Designing an antibody against a bacterial nucleotidyltransferase

A leucine at the start of a helix, with two phenylalanines close beside it, marks the site studied here on a bacterial nucleotidyltransferase. Further along, the helix turns acidic, and a strand runs nearby. The binder is an antibody Fv, made of heavy and light variable domains. Every structure, and every verdict on whether an edit helps, hurts or preserves binding, comes from computation rather than measurement.

Target: MNLNEIKRVLREHKSRLERKYHVGTLGIFGSYVRDEQVEDSDLDILVDFTAPIGLFEFIDLEEELSGLLCTRVDLVSRSALKPYIGKRILSEVQLV

Starting design: VH: QVQLVQSGGGVVQPGRSLKLSCLASGYTFDDSIMNWVKQRPGRGLEWIGRINVKTGYIHYNQDFKDRFTISRDKSKNTLYLQMNSLRPEDTAVYYCARLEHESLGDWGQGTLVTVSS VL: DIQMTQSPSTLSASVGDRVTITCKASENLQFGPSWYQQKPGKAPKLLIYGTSNLYTGVPSRFSGSGSGTDFTLTISSLQPDDFATYYCGQAGNRSMTFGQGTKVEVK

Folding the sequences together gives this model.
């Protein structure tokens, strides 16, 4: 699944994810955005939330995204970004 | 009442393998996230990883993912830890534990693994 | 990984004393920390979750507090059953880490 297909699937499901998990924004970053992904590459997704969610719900969201996108998703909360790495991620992220 | 009953430990030589078991009862195993924790003698707690029992999705502590594999059998309500290429530093008590409230609420009794020549 | 640093490493106390153990996280936590009690030869036992919530069956003399990166476990009046080792812990979507432990022993 290429980047454009990934974006389309995410846009298609975004309202449901907003209701179920309080998702605010979704973005793609990392190897898929840089077209450097290999067969084993995780798909890096940046998320923020409109309300707090617990750890079980965060893991459940990561797994649901992995199922929808047919690849292992590495879900990263925007609030957990560290200053150095966060600057790089925010510079390349493609929002959905 | 939630119970986690562990088995499968023992004394083994370096380079050998062991598979630890953790039998769950008193709750719906399929709806849980289960964890393994290592404690070397006289030392603190070190998280090995966790598995979502329903889906089989696993997160590992990077230090363990090359030699240790977490799995489960939903039909037997059993969590497993496969430990390969064992080293003396793997000598420890190994605990299974259920995730609750972003914490480890229910713990097994622990399984001692001793790796020595 | 998030480092959890406990102090003190060892604490000598008498029955009736107020005991305070601190835990400092290397960065802000995704979820409030937990506290565990462990006695020799036994599994750890959850006392506090989410910074300040008492786990089921835990006596009310145990309490947790803190914010940001600084967290505290308090035992308001130490009982004979409370001599043990205590660990703080944190869990996030990627990992779980624990403090190195604080041994509370008889003065």
């Amino acid at each position: 699944m290429n980047l454009n297909e990934i974006k389309r699937v995410l846009r298609e499901h975004k309202s449901r994810l907003e209701r179920k998990y309080h998702v605010g924004t979704l973005g793609i970053f990392g190897s898929y955005v840089r077209d450097e992904q290999v067969e084993d590459s995780d798909l890096d997704i940046l998320v923020d939330f409109t309300a707090p969610i617990g750890l079980f719900e965060f893991i459940d969201l990561e797994e649901e995204l992995s199922g929808l996108l047919c690849t292992r998703v590495d879900l990263v909360s925007r609030s957990a970004l560290k200053p150095y790495i966060g600057k790089r991620i925010l510079s390349e992220v493609q929002l959905v | 009442q939630v119970q986690l009953v562990q088995s499968g430990g023992g004394v083994v030589q370096p380079g050998r393998s062991l598979k630890l078991s953790c039998l769950a009862s008193g709750y719906t195993f399929d709806d849980s996230i289960m964890n393994w924790v290592k404690q070397r003698p006289g030392r603190g707690l070190e998280w090995i990883g966790r598995i979502n029992v329903k889906t089989g999705y696993i997160h590992y502590n990077q230090d363990f993912k090359d030699r240790f594999t977490i799995s489960r059998d939903k039909s037997k309500n059993t969590l497993y830890l496969q430990m390969n290429s064992l080293r003396p530093e793997d000598t420890a008590v190994y605990y299974c534990a259920r995730l609750e409230h972003e914490s480890l609420g229910d713990w097994g009794q622990g399984t001692l693994v001793t790796v020595s020549s | 990984d998030i480092q959890m640093t406990q102090s003190p490493s060892t604490l000598s106390a008498s029955v009736g004393d107020r005991v305070t153990i601190t835990c400092k996280a290397s960065e802000n936590l995704q979820f409030g920390p937990s506290w565990y009690q462990q006695k020799p030869g036994k599994a750890p036992k959850l006392l506090i979750y989410g910074t300040s919530n008492l786990y089921t069956g835990v006596p009310s003399r145990f309490s947790g507090s803190g914010s940001g990166t600084d967290f505290t476990l308090t035992i308001s009046s130490l009982q004979p059953d409370d001599f043990a080792t205590y660990y703080c812990g944190q869990a996030g979507n990627r990992s779980m880490t624990f403090g190195q432990g604080t041994k509370v022993e008889v003065k």

Residues are numbered sequentially along each chain, not by an antibody numbering scheme. Antibody residues are labelled heavy or light, and all others belong to the target. Each new design is built on and compared with the working design, the best so far, which at first is the starting one.

1. Q: What does heavy Ile33Phe + heavy Glu102Tyr, in CDR-H1 and CDR-H3, do to the design? A: It comes out behind in the prediction and is set aside. Heavy Ile33 rests against Phe56 and Ile59, while heavy Glu102 lies against Leu55 and hydrogen-bonds to its backbone. With the aromatic replacements, the model cannot place the antibody reliably. The rings may crowd the helix, or the backbone bond may be missed, but the two edits cannot be judged separately.

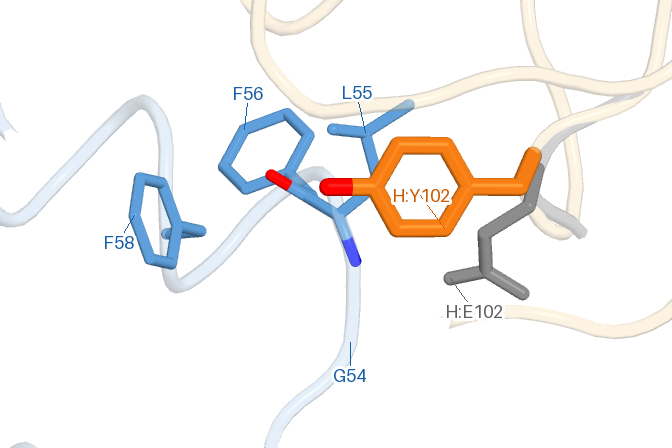
Heavy Glu102Tyr, overlaid on the earlier pose, near Gly54, Leu55, Phe56 and Phe58, with the old side chain gray, the new one orange and target residues blue. Dashes in these pictures mark polar contacts in a single prediction; the text counts only contacts that most of the models share.

2. Q: How does heavy Asp31Glu + heavy Thr55Ile, in CDR-H1 and CDR-H2, fare? A: The pair is disfavored by the calculation and is not kept. Heavy Asp31 only grazes Phe56, whereas heavy Thr55 sits against Glu63 and hydrogen-bonds to it. The variant yields no dependable pose. Isoleucine has no polar group to offer a carboxylate, which is a plausible cost, although the other edit may contribute.

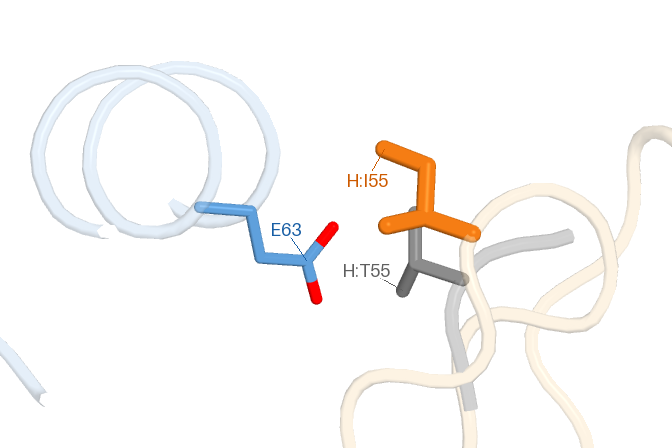
Heavy Thr55Ile beside Glu63 of the target.

3. Q: What follows from heavy Arg50Tyr, at the base of CDR-H2? A: This edit is predicted to weaken binding, so arginine stays. Heavy Arg50 lies against Ile59, a reminder that arginine can serve as a packing surface as well as a charge. With tyrosine, the placement of the antibody becomes uncertain. A rigid ring may be unable to follow the path of the long, flexible side chain.

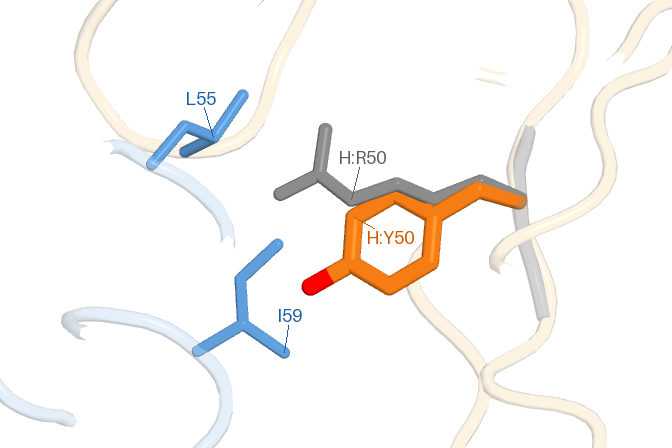
Heavy Arg50Tyr, overlaid on the earlier pose, with Leu55 and Ile59.

4. Q: What is the effect of light Phe31Val, in CDR-L1? A: It is computed to be unfavorable and is dropped. The ring of light Phe31 covers Gly54 and Leu55, where a loop enters the helix, and no trustworthy pose emerges without it. Glycine leaves the backbone open to a flat partner. Valine is also hydrophobic, but is probably too short to cover that surface.

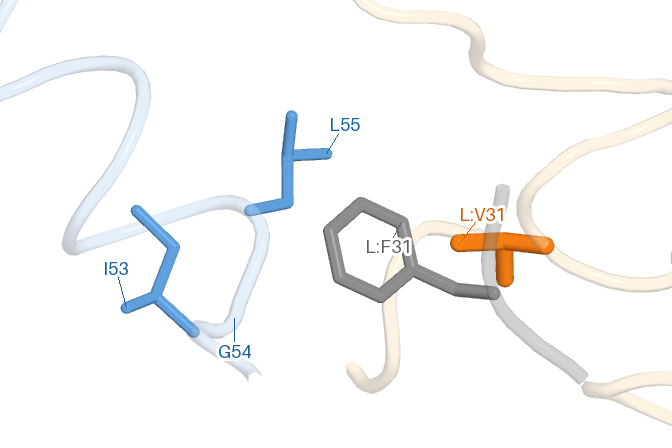
Light Phe31Val with Ile53, Gly54 and Leu55.

5. Q: How does heavy Thr55Arg, in CDR-H2, compare with the working design? A: It comes out ahead in the prediction and becomes the working design. In place of threonine's hydrogen bond to Glu63, heavy Arg55 forms salt bridges with Asp60 and Glu64. There are costs: it approaches the like charge of Lys20, heavy Ile58 loses its backbone hydrogen bond to Arg72, and heavy His59 loses its bond to Glu62. Pairing a positive charge with this acidic stretch apparently outweighs them.

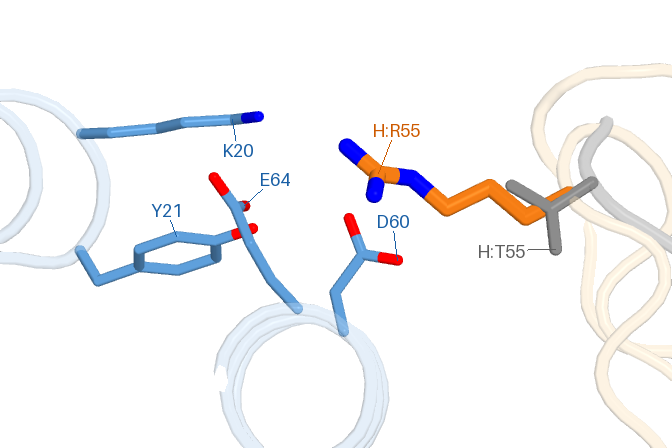
Heavy Thr55Arg, with the earlier binder overlaid on the new pose, among Lys20, Tyr21, Asp60 and Glu64.

6. Q: What happens with light Gln30Ser + light Gly92Tyr, in CDR-L1 and CDR-L3? A: The design falls far behind in the prediction and is discarded. Light Gln30 just brushes Phe58, and light Gly92 just brushes Leu55, yet after the edits the model finds no convincing pose. Such faint contacts do not explain so large a drop. Tyrosine may lack room where glycine sat, but neither edit is tested alone.

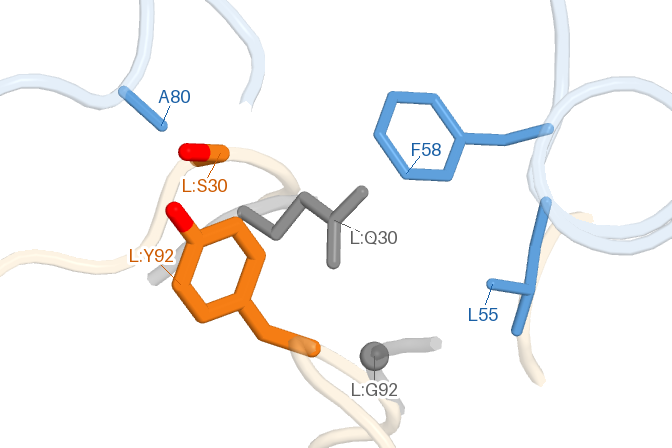
Light Gly92Tyr + light Gln30Ser, overlaid on the earlier pose, with Leu55, Phe58 and Ala80.

7. Q: What does heavy Asn52Val, in CDR-H2, change? A: Predicted binding stays about the same, and the edit is not adopted. In the working design, heavy Asn52 makes only glancing contact with Phe56 and Asp60, and valine is just as loosely engaged with Ile59 and Glu63. Meanwhile Glu62 gains hydrogen bonds from heavy Tyr57 and heavy His59 and loses one from light Asn93. Neither small side chain seems to contribute much here.

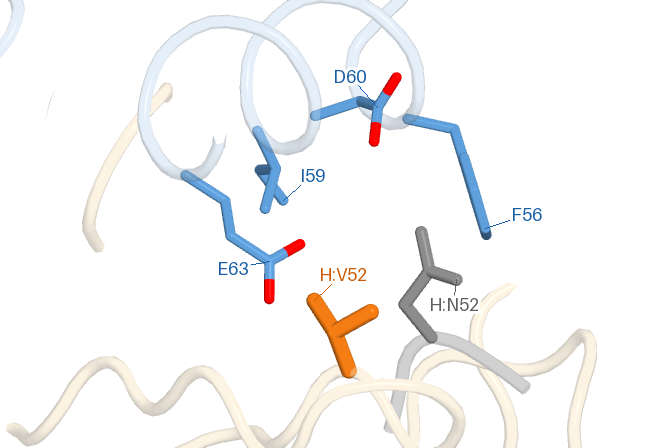
Heavy Asn52Val with Phe56, Ile59, Asp60 and Glu63.

8. Q: And what of heavy Asn52Lys, at the same position? A: Lysine is predicted to strengthen binding and is carried forward. Where asparagine hardly reaches the target, heavy Lys52 lies along Asp60 and Glu63 and forms salt bridges with both. Glu62 switches hydrogen-bond partners as it does with valine, and heavy Tyr57 also settles against it. Since that switch brings no net gain in the valine design, lysine's reach and positive charge are the likelier source of the improvement.

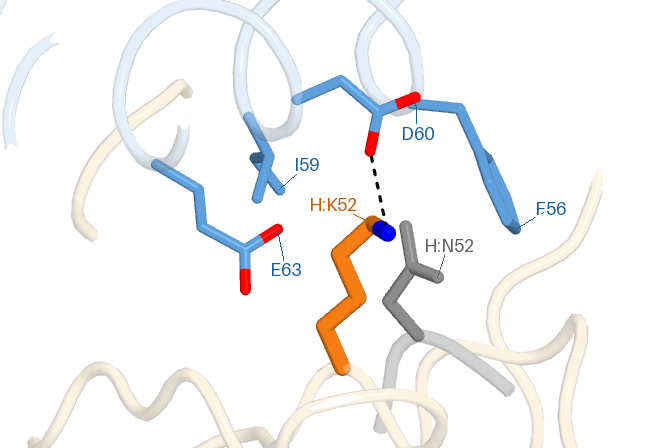
Heavy Asn52Lys with Phe56, Ile59, Asp60 and Glu63.

9. Q: How does light Phe31Lys, in CDR-L1, turn out? A: It is strongly disfavored by the calculation, and phenylalanine is retained. The ring's contact with Gly54 and Leu55 is given up, and the complex can no longer be modelled with confidence. Lysine has length, but lacks a flat face and brings a charge to a nonpolar patch. Together with the valine result, this suggests a need for broad hydrophobic cover.

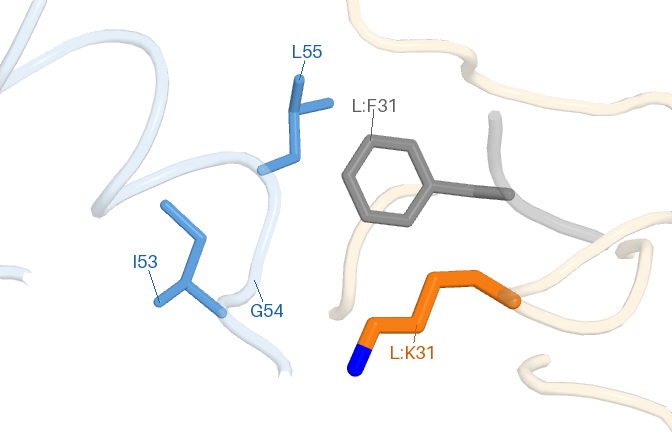
Light Phe31Lys with Ile53, Gly54 and Leu55.

10. Q: What comes of heavy Ile58Glu + light Phe31Gln, in CDR-H2 and CDR-L1? A: The combination is predicted to weaken binding greatly and is left behind. Heavy Ile58 has only slight contact with Arg72 at this stage, while light Phe31 still covers Gly54 and Leu55. The variant has no reliable pose, so no pairing of the new glutamate with Arg72 can be established. Loss of the ring fits the earlier results, though the heavy edit may share the blame.

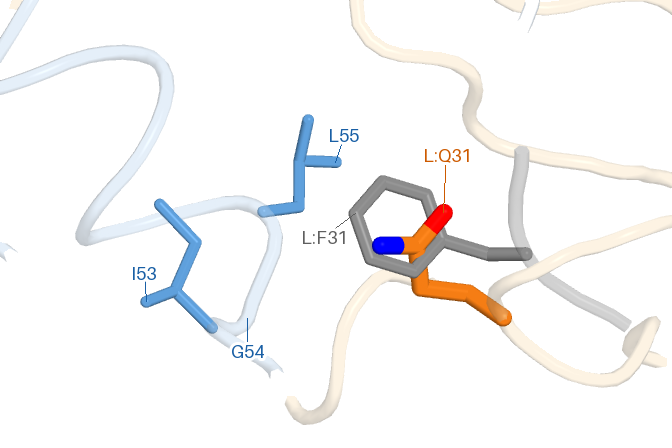
Light Phe31Gln with Ile53, Gly54 and Leu55.

11. Q: Where does light Ala91Phe, in CDR-L3, leave the design? A: It comes out behind in the prediction, so alanine remains. Light Ala91 scarcely meets Leu55, and phenylalanine does make firm contact with it. However, heavy His59 loses both its packing against Ile59 and its hydrogen bond to Glu62. The added bulk may nudge the heavy chain out of position, so that a local gain costs more elsewhere.

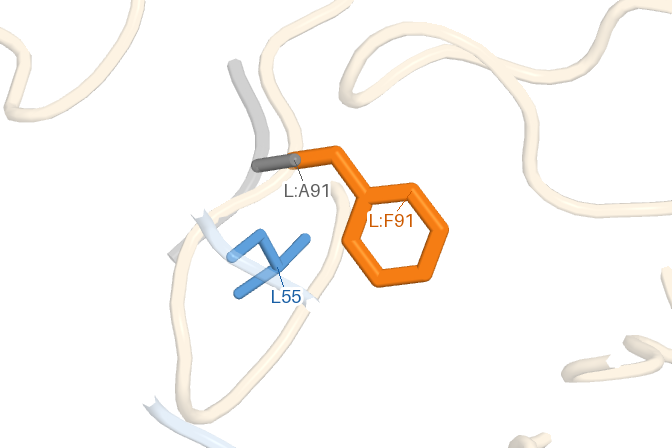
Light Ala91Phe next to Leu55.

12. Q: What is the result of heavy Ser32Tyr + light Gln30Met, in CDR-H1 and CDR-L1? A: The pair is computed to be favorable, and both edits enter the working design. Heavy Tyr32 only skims Phe56, as serine did. Light Gln30 was in marginal contact with Phe58 and Ser77, whereas light Met30 fits against Phe58. Methionine's flexible, nonpolar side chain suits an aromatic neighbor, making it the more visible explanation, but the credit cannot be assigned to either edit alone.

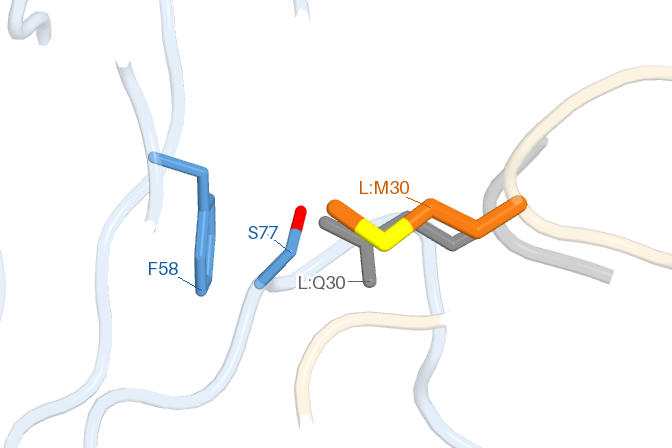
Light Gln30Met with Phe58 and Ser77.

13. Q: How does heavy Arg50Ile, in CDR-H2, perform? A: It is computed to be highly unfavorable and is not taken up. Isoleucine still packs against Ile59, as arginine does, but the antibody shifts on the target. Heavy Trp47 now meets Leu55, and heavy Leu99 and heavy Glu102 meet Phe56. In exchange, heavy Ile33 leaves Ile59, and heavy Lys52 no longer lies against Phe56 and Asp60. With tyrosine also disfavored, arginine's shape or charge may help set the whole pose.

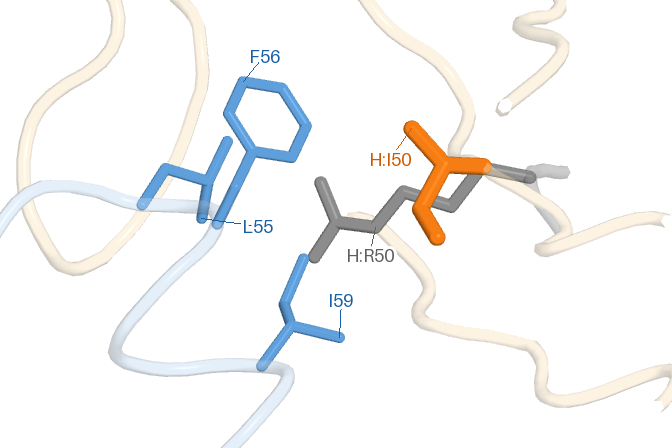
Heavy Arg50Ile with Leu55, Phe56 and Ile59.

14. Q: What about heavy Arg55Thr + light Asn93Thr, in CDR-H2 and CDR-L3? A: The calculation favors this pair, and both edits are kept. By now heavy Arg55 merely rests against Glu63, without its earlier salt bridges. The returning threonine keeps that contact and adds a hydrogen bond. Light Thr93 stays against Phe58 but gives up asparagine's hydrogen bond to the Leu75 backbone. Elsewhere, light Met30 gains contact with Ser77, and heavy Lys52 packs less against Asp60. Arginine may have become dispensable once heavy Lys52 supplied a positive charge nearby, though the two edits are not separated.

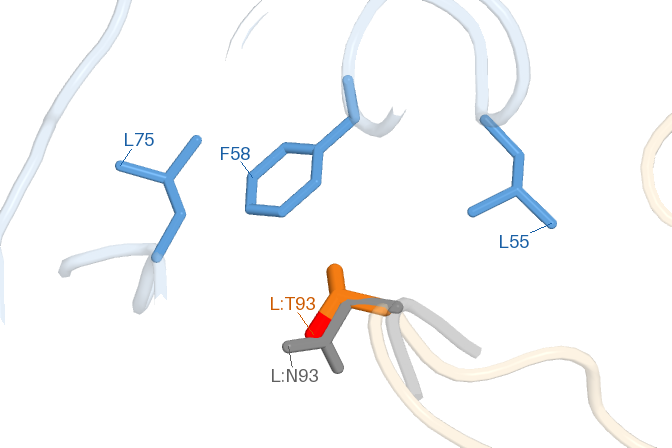
Light Asn93Thr with Leu55, Phe58 and Leu75.

15. Q: What does light Arg94Lys, in CDR-L3, do? A: The prediction is essentially unchanged, and the working design keeps arginine. Light Arg94 both lies against Asp74, on the target's strand, and forms a salt bridge with it. Lysine preserves the bridge without the packing. The charge therefore seems more important than which side chain carries it.

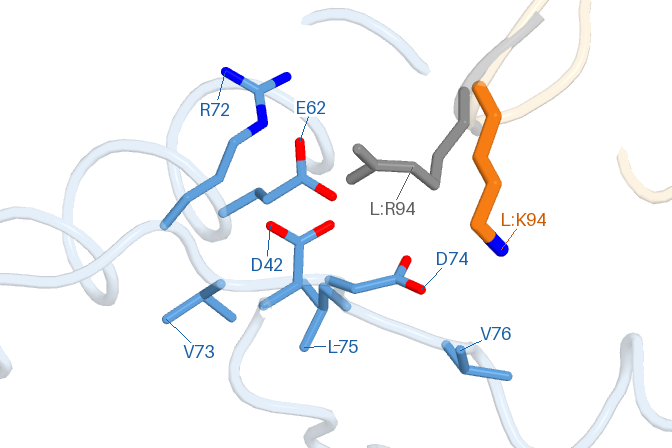
Light Arg94Lys with Asp74 and nearby residues, including Glu62, Arg72 and Leu75.

16. Q: What is the effect of heavy Lys54Glu, in CDR-H2? A: The calculation rates it about level with the working design, which stays as it is. Neither lysine nor glutamate makes a lasting contact with the target. Even on the loop facing the acidic helix, a charge reversal appears to matter little when the side chain has no partner.

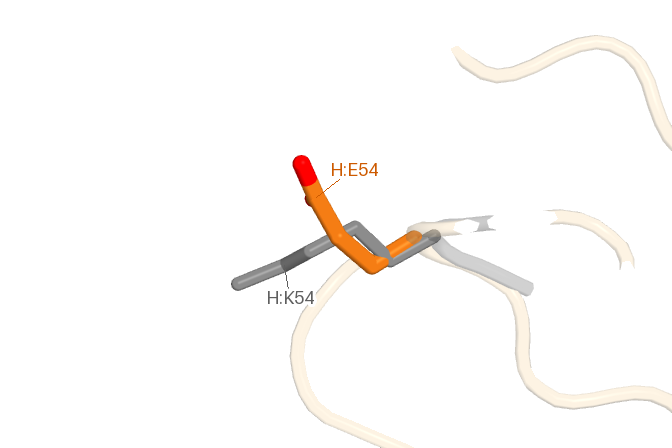
Heavy Lys54Glu, with no target residue near enough to be drawn.

The best design overall is design 14. It differs from the start by heavy Ser32Tyr + heavy Asn52Lys + light Gln30Met + light Asn93Thr, with heavy position 55 back at threonine. It comes out far ahead of the starting design in the prediction, and its interface is modelled with confidence.

Final design: VH: QVQLVQSGGGVVQPGRSLKLSCLASGYTFDDYIMNWVKQRPGRGLEWIGRIKVKTGYIHYNQDFKDRFTISRDKSKNTLYLQMNSLRPEDTAVYYCARLEHESLGDWGQGTLVTVSS VL: DIQMTQSPSTLSASVGDRVTITCKASENLMFGPSWYQQKPGKAPKLLIYGTSNLYTGVPSRFSGSGSGTDFTLTISSLQPDDFATYYCGQAGTRSMTFGQGTKVEVK

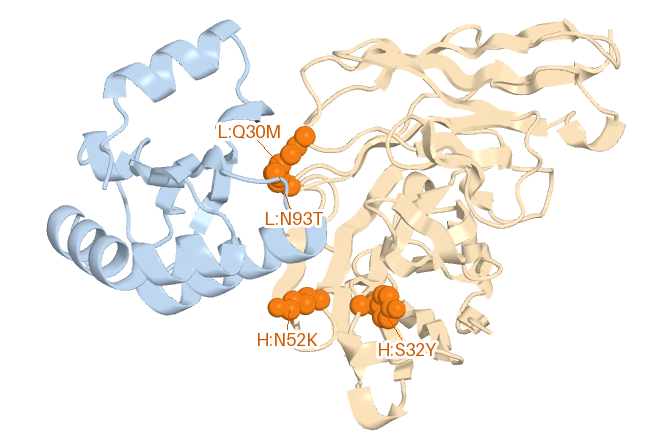
The whole final complex, with the target pale blue, the binder pale orange and the side chains that differ from the start as orange spheres.

What does this target want from a binder? The predictions favor close nonpolar cover for the start of the helix. The ring of light Phe31 lies over Gly54 and Leu55, helped at Leu55 by heavy Leu99 and by heavy Glu102, which also bonds to the backbone. Heavy Ile33 covers Phe56 and Ile59, and the long side chain of heavy Arg50 also meets Ile59. Light Met30 and light Thr93 pack against Phe58, though each arrives in a paired edit.

For the acidic residues, the predictions favor positive charges and hydrogen-bond donors within direct reach. Heavy Lys52 pairs with Asp60 and Glu63, heavy Thr55 bonds to Glu63, and heavy Tyr57 and heavy His59 bond to Glu62. Either arginine or lysine at light position 94 serves Asp74. At the edges, light Glu27 pairs with Lys82, and the backbone of heavy Ile58 bonds to Arg72.

The calculations argue against smaller or polar replacements for light Phe31, against tyrosine or isoleucine in place of heavy Arg50, and against a bulky ring at light position 91. Aromatic edits at heavy positions 33 and 102 and light position 92 also deserve caution, although they are disfavored only as parts of pairs.